Q: The target is a bacterial putative restriction endonuclease domain-containing protein, with this sequence: MIGTLTQWEEIVRDPALQDLPYKIETNARGQLILSPHKKTHSHQQAQILLLLQHLRGGKLLVECAVRTSDGVKVADVAWASDERYEAAGSLFEQAPELCIEVKSEANTWEELAYKRGLYLAAGAREVWICDEAGTLRFFDADGERTTSALVPEAPVRL

The starting minibinder is: MPKIKRIIIWIEGNSLIAIMETEDGNELVVRVRAPERYFRDEKLRIKAIQFAIQEFLEKFENLKSGNYYFFEVDEEDFEAFLEEEEQ

Modelled complex:
Amino acid sequence: MIGTLTQWEEIVRDPALQDLPYKIETNARGQLILSPHKKTHSHQQAQILLLLQHLRGGKLLVECAVRTSDGVKVADVAWASDERYEAAGSLFEQAPELCIEVKSEANTWEELAYKRGLYLAAGAREVWICDEAGTLRFFDADGERTTSALVPEAPVRL
Amino acid sequence: MPKIKRIIIWIEGNSLIAIMETEDGNELVVRVRAPERYFRDEKLRIKAIQFAIQEFLEKFENLKSGNYYFFEVDEEDFEAFLEEEEQ
């Protein structure tokens, strides 16, 4: 892989790129994909973090970079076991067990479904999608679930 | 000001290409032309990205909904941008 880790490290360390009001991701074609940060959804991210605060062990993460088959994707919220967290460098080469995306006007359900597949293929056990109303949907490799196996008490509505 | 939906950026030979989509349906394509050696240098490559975004923002305020635009910026303009940034 030509320059992939160096390219991601370059992006995260460059002040000019970090000062931009954009979330930066990559794809397998070597393209940079910039999208606006969704600050109006920060409340939902905080509610998700509070929901997850009692998980035993591991680390809760925000803006978590994950190596996927289609470049580096950034999950809005993630939880990783201590084992996966300690193995990670500047990004997760194996996805956190739980990856969570919060829907905004800037993305479509089709785009989120695509990213969900990427996280699962990269090793996530579950992916959650939180819609704009605060409704949680839970997914694993077999499809959508009515309840989370990782967090059985997680409500469908925040 | 129109809101940016997504920017996709890549390099092809002697061009850095940016496609910028807005939420109200505009699409702007900016091509920054320079010798390939500029894009092989990490710092110059990042400056070309900044330049492409700046060109978009400067031109974007007058875009009408549903329009498609193509802009090409040559090496002389890029070099002027680099000199301005050093001052």

A: The structures and outcomes discussed here are a structural model's predictions, plausible but unverified by measurement.

Q: Could you check whether the binder swaps K5I and R6G are predicted to give the target a stronger partner than the starting design?

A: No, a far weaker one. In the binder's first strand, R6 rests against target I33 and forms a salt bridge with target E111, while K5 only grazes the target. The variant cannot be placed reliably. Flexible glycine may loosen the strand, but either swap could be responsible.

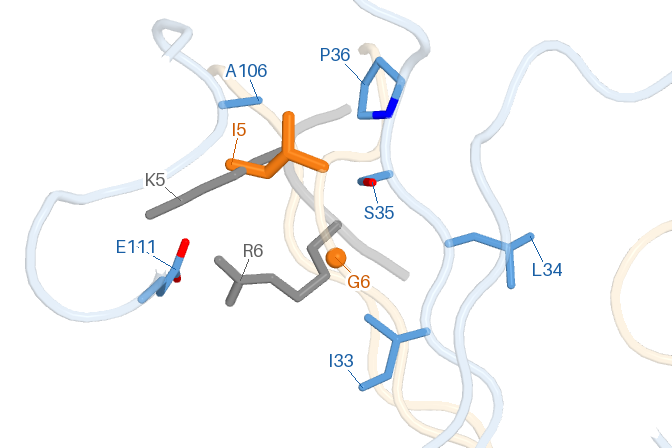
Binder R6G and K5I overlaid on the earlier pose near target I33, A106 and E111, with old side chains gray, new ones orange and target residues blue. Throughout, dashed lines are the polar contacts of just the one model drawn; some don't hold up in repeat predictions, and the text doesn't count them.

Q: Is the variant with R6W and I49L predicted to be worse at binding than the running best?

A: Yes, much worse. W6 gives up target I33 and E111 and just brushes L34. In the binder's second helix, L49 sits more fully against target L5, L17 and L32, but binder R45 loses its salt bridge to target E10 and binder I46 leaves target D14. Despite some gains along the helix, the bulky tryptophan may disturb the fit, though it is not tested alone.

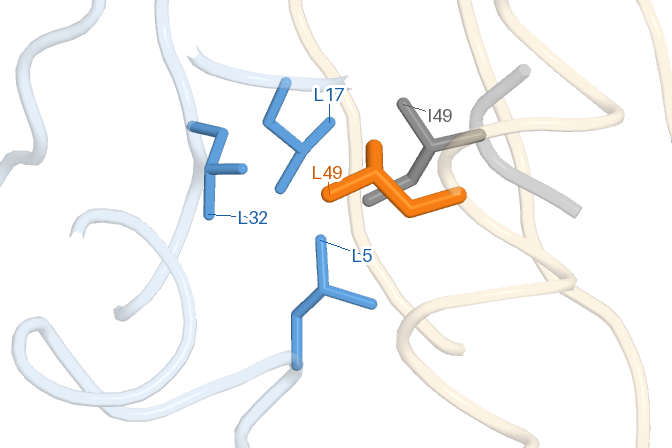
Binder I49L with target L5, L17 and L32.

Q: Is the predicted effect of I7S with E42A on affinity positive, negative, or null?

A: Strongly negative. Binder I7, in the first strand, lies against target Y22 and makes a backbone hydrogen bond with target L34. Binder E42, in the second helix, touches target E10. The variant has no dependable pose. Small, polar serine plausibly suits that greasy strand site poorly, but the two swaps cannot be separated.

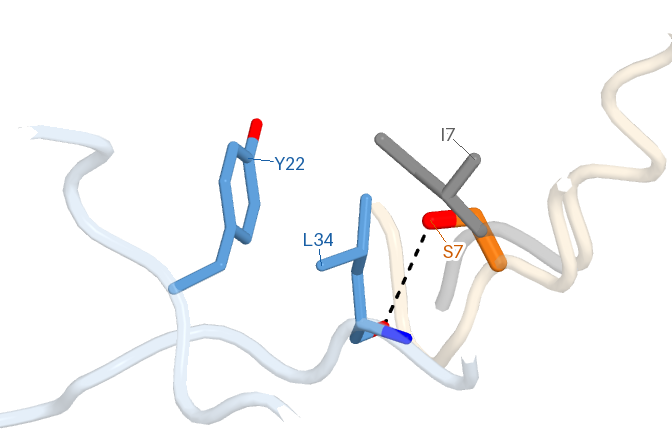
Binder I7S with target Y22 and L34.

Q: Do I4E and I9Q compromise predicted binding relative to the running best?

A: Yes, severely. Binder I4, in a loop, leans on target Y22, and I9 pairs its backbone with target L32. With both replaced, the model finds no convincing arrangement. Polar side chains in these hydrophobic surroundings may be costly to bury.

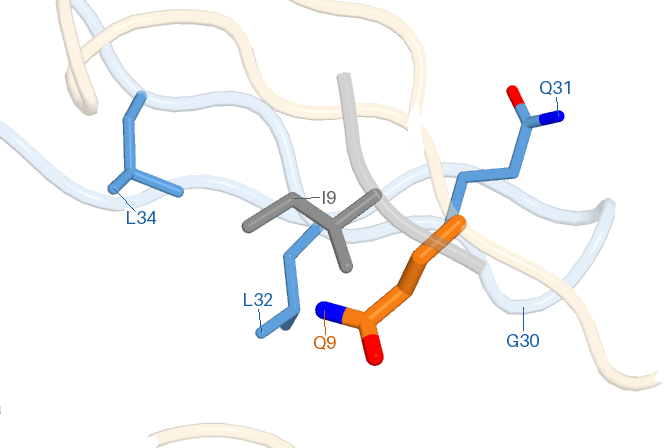
Binder I9Q overlaid on the earlier pose near target Q31, L32 and L34.

Q: Is P35V expected to give the target a stronger partner than the running best?

A: No, an equivalent one. Neither residue at this binder loop position keeps contact with the target. Binder I49 and I53 settle against target L32 and L34, without evident benefit.

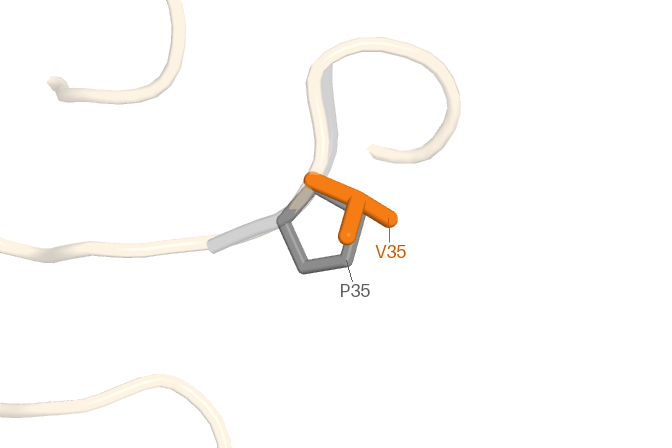
Binder P35V, with no target residue close enough to draw.

Q: Is the E42D variant modelled as worse at binding than the running best?

A: No, it is about the same. Aspartate is shorter but still touches target E10, keeping two negative charges close together. Binder I7 gains contact with target L34, yet the starting design remains the running best.

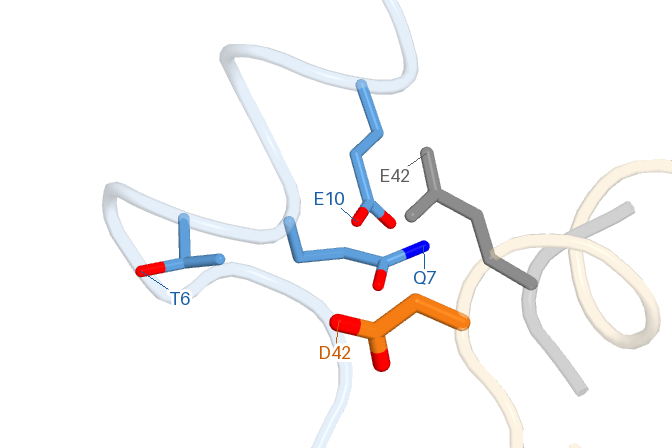
Binder E42D with target T6, Q7 and E10.

Q: Is the computed effect of F56L on affinity positive, negative, or null?

A: Positive, and it becomes the running best. Position 56, in the binder's second helix, has no lasting target contact before or after. Elsewhere, binder I4 meets target P36 and binder I49 meets target L32. The smaller side chain may let the helix settle differently, but the contacts do not really explain the gain.

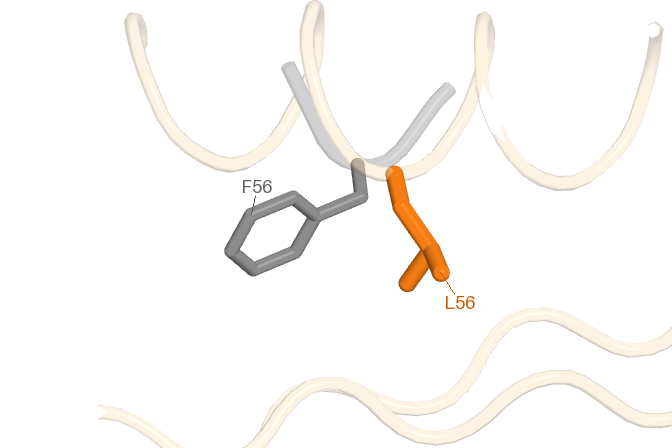
Binder F56L, with no target residue within drawing range.

Q: Does E12L compromise predicted binding relative to the running best?

A: No, it matches it. This position in the binder's first strand goes from grazing target I2 to grazing target M1, so leucine apparently finds little to bury itself against.

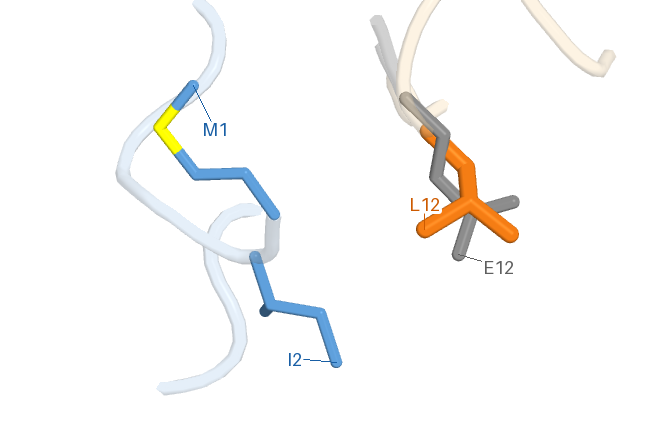
Binder E12L with target M1 and I2.

Q: Could you check whether Q50L with F70Y is predicted to make a stronger partner than the running best?

A: Yes, a stronger one, and both swaps join F56L in the running best. Binder Q50, in the second helix, hydrogen bonds to target D14 and touches A16. Leucine gives up that bond but nestles against target A16, L17 and L20, a nonpolar patch that suits it. Position 70, in the binder's fourth strand, makes no sustained target contact either way. That suggests L50 matters more, although neither swap is isolated.

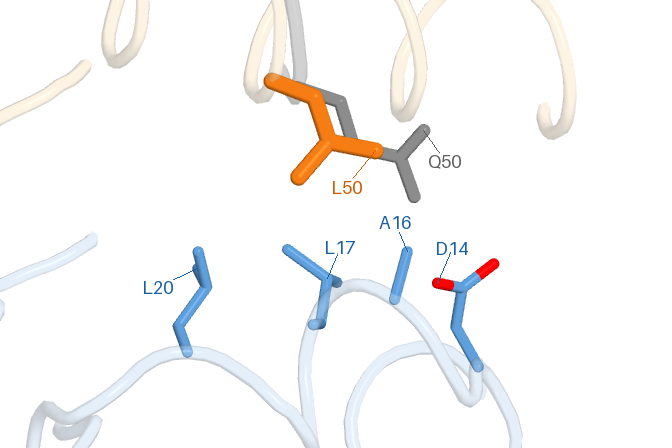
Binder Q50L with target D14, A16, L17 and L20.

Q: Is the I49K variant predicted to bind worse than the running best?

A: Yes, it is worse. Binder I49 fits against target L5 and L32, whereas lysine only skims target Q7, E10 and L32 and forms no salt bridge. Losing hydrophobic contact is the likely cost, and added contacts from binder I9 and I46 do not repay it.

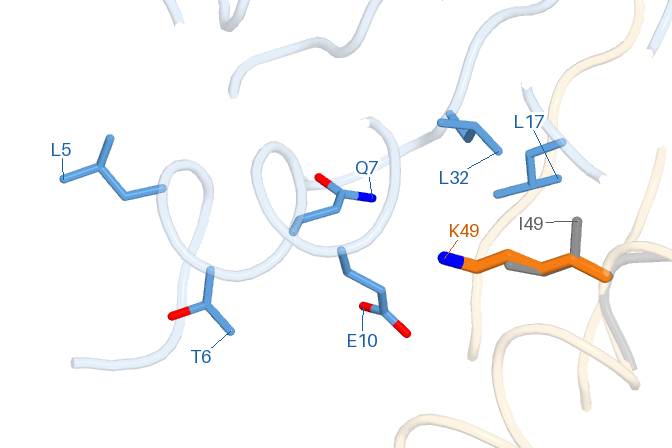
Binder I49K with target L5, Q7, E10 and L32.

Q: Is the expected effect of I4V with E42N on affinity positive, negative, or null?

A: Null. Binder V4 has a lighter hold on target P36 than isoleucine has. N42 replaces the like-charge encounter with target E10 by a hydrogen bond, but forfeits the salt bridge that E42 makes with target R13 in the running best. Binder R6 also regains target I33. These gains and losses may cancel.

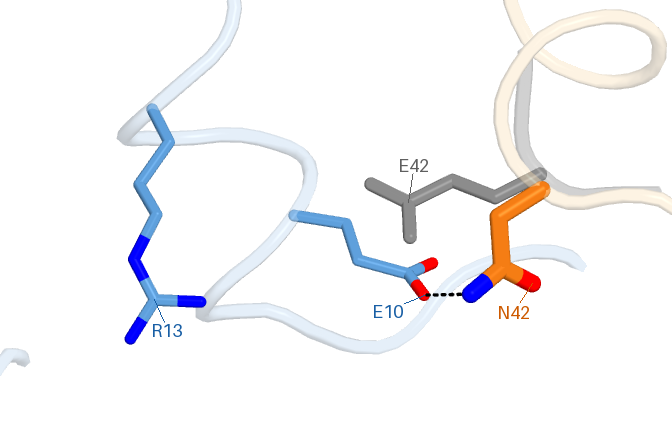
Binder E42N with target E10 and R13.

Q: Do I7L and I8V compromise modelled binding relative to the running best?

A: No, they match it. Binder L7 keeps the backbone bond to target L34 and adds side-chain contact with target Y22 and L34, while V8 touches target Q31 as I8 does. Binder I53 loses target L34. These conservative swaps seem tolerated, but are not kept.

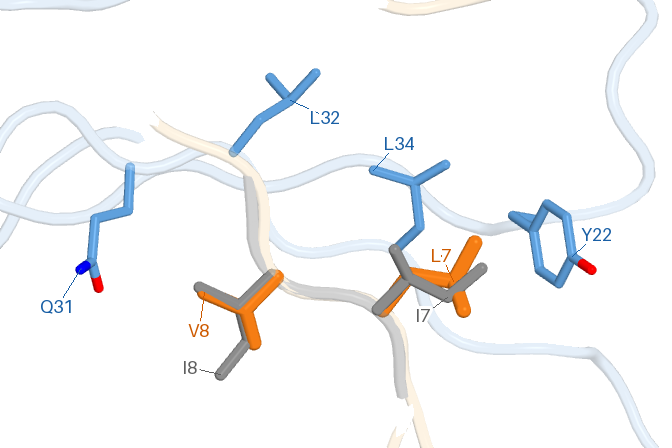
Binder I7L and I8V with target Y22, Q31, L32 and L34.

Q: Are I7A and L16T predicted to give the target a stronger partner than the running best?

A: No, a much weaker one. Binder A7 retains the backbone bond to target L34, but binder E42 and R45 lose their salt bridges to target R13 and E10. Position 16, in the binder's second strand, has no stable target contact, so threonine might act through the fold. Alanine may leave a gap beside target Y22 and L34, though either swap could be at fault.

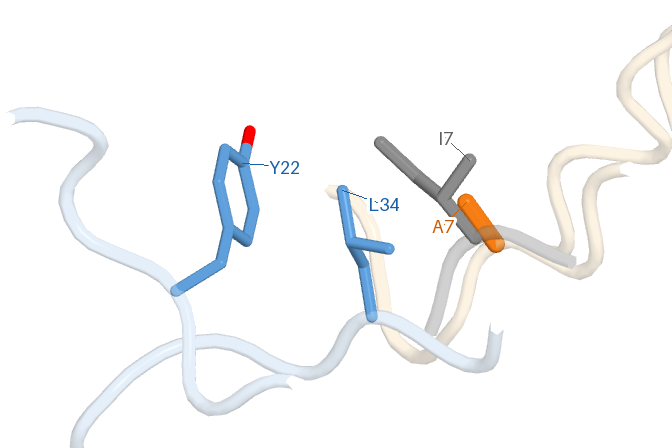
Binder I7A with target Y22 and L34.

Q: Is the variant with R6Q and E23Q computed to be worse at binding than the running best?

A: No, it is equivalent. Binder Q6 loses the salt bridge to target E111, but neighboring binder K5 takes it over. In a binder loop, Q23 sheds both a salt bridge with target K38 and a like-charge approach to target E105, and touches target A106. Arginine at position 6 thus looks replaceable, at least with K5 available.

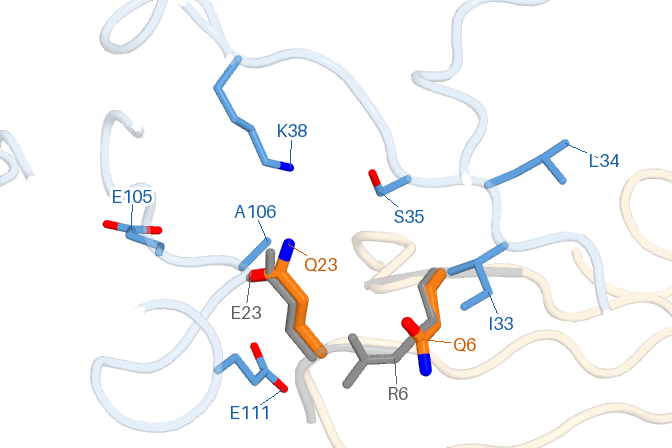
Binder R6Q and E23Q with target I33, K38, E105, A106 and E111.

Q: Is the predicted effect of I7V with W10R on affinity positive, negative, or null?

A: Negative. Binder V7 preserves the backbone bond to target L34, and R10, further along the strand, touches target Q31 as tryptophan does. Binder I53 loses target L34, but that also happens harmlessly with I7L and I8V, so the contacts leave the drop unexplained. Every variant with a smaller residue at position 7 fares worse, which hints that size matters, though each carries a second swap.

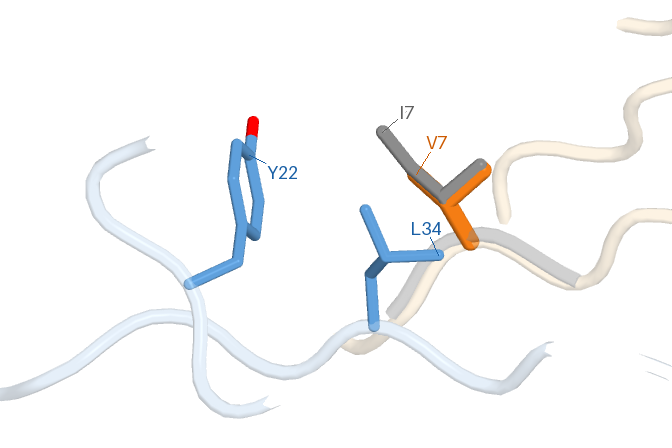
Binder I7V with target Y22 and L34.

Q: Do I9H and E42R compromise expected binding relative to the running best?

A: Yes, badly. Binder I9 lies against target L5 and bonds to the backbone of target L32, while binder E42 pairs with target R13. The variant yields no trustworthy pose. Histidine may be too polar for its site, echoing I9Q, and arginine could repel target R13; their shares are unknown.

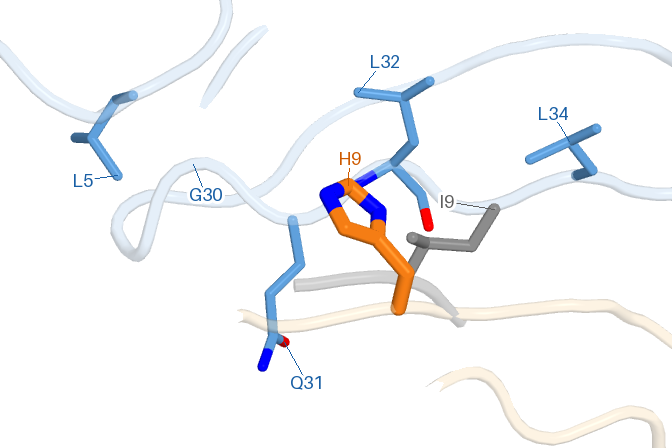
Binder I9H overlaid on the earlier pose near target L5, L32 and L34.

Q: Could you check whether E42I with I53L is predicted to make a stronger partner than the running best?

A: No, an equivalent one. Binder I42 still touches target E10, with neither the repulsion nor the salt bridge to target R13. Binder L53, in the same helix, keeps contact with target L34. Binder R45 loses its bridge to target E10, so these charge pairs appear dispensable here.

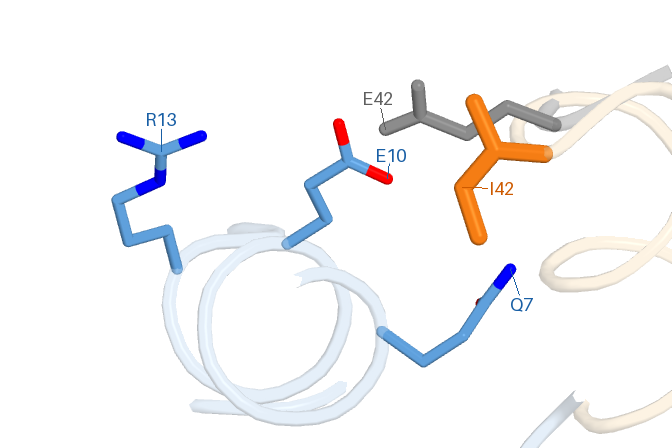
Binder E42I with target Q7, E10 and R13.

Q: Is the E12R variant predicted to bind worse than the running best?

A: No, it is about the same. Neither side chain holds a target contact, which probably explains why reversing this binder charge matters so little.

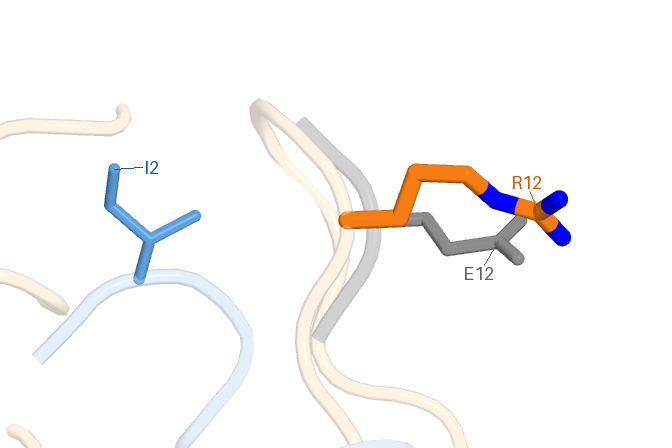
Binder E12R with target I2.

Q: Which design comes out best overall?

A: The one carrying F56L, Q50L and F70Y, which has a confidently modelled interface and is predicted to bind better than the start: MPKIKRIIIWIEGNSLIAIMETEDGNELVVRVRAPERYFRDEKLRIKAILFAIQELLEKFENLKSGNYYYFEVDEEDFEAFLEEEEQ

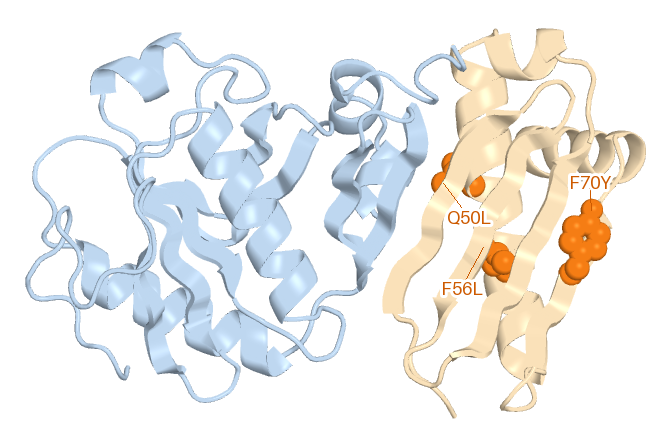
The whole final complex, with the target pale blue, the binder pale orange and side chains that differ from the start as orange spheres.

Q: What does this target want from a binder?

A: The predictions favor a strand that pairs with the target's backbone, through binder positions 7 and 9 to target L34 and L32, beside a helix covering its nonpolar surface. They favor isoleucine or leucine at 7 and isoleucine at 9, judging from paired swaps. On the helix, they favor hydrophobic side chains at binder 46, 49, 50 and 53, facing target L5, A16, L17, L20, L32 and L34, notably isoleucine at 49 and leucine at 50. Leucine at 56 helps, apparently indirectly.

The surrounding charges look more negotiable: binder 42 accepts aspartate, asparagine or isoleucine, 6 and 23 accept glutamine together, and 12 and 35 seem to matter little. The predictions argue against lysine at 49 and, less certainly, against small or polar residues at 7, polar ones at 9, and glycine or tryptophan at 6.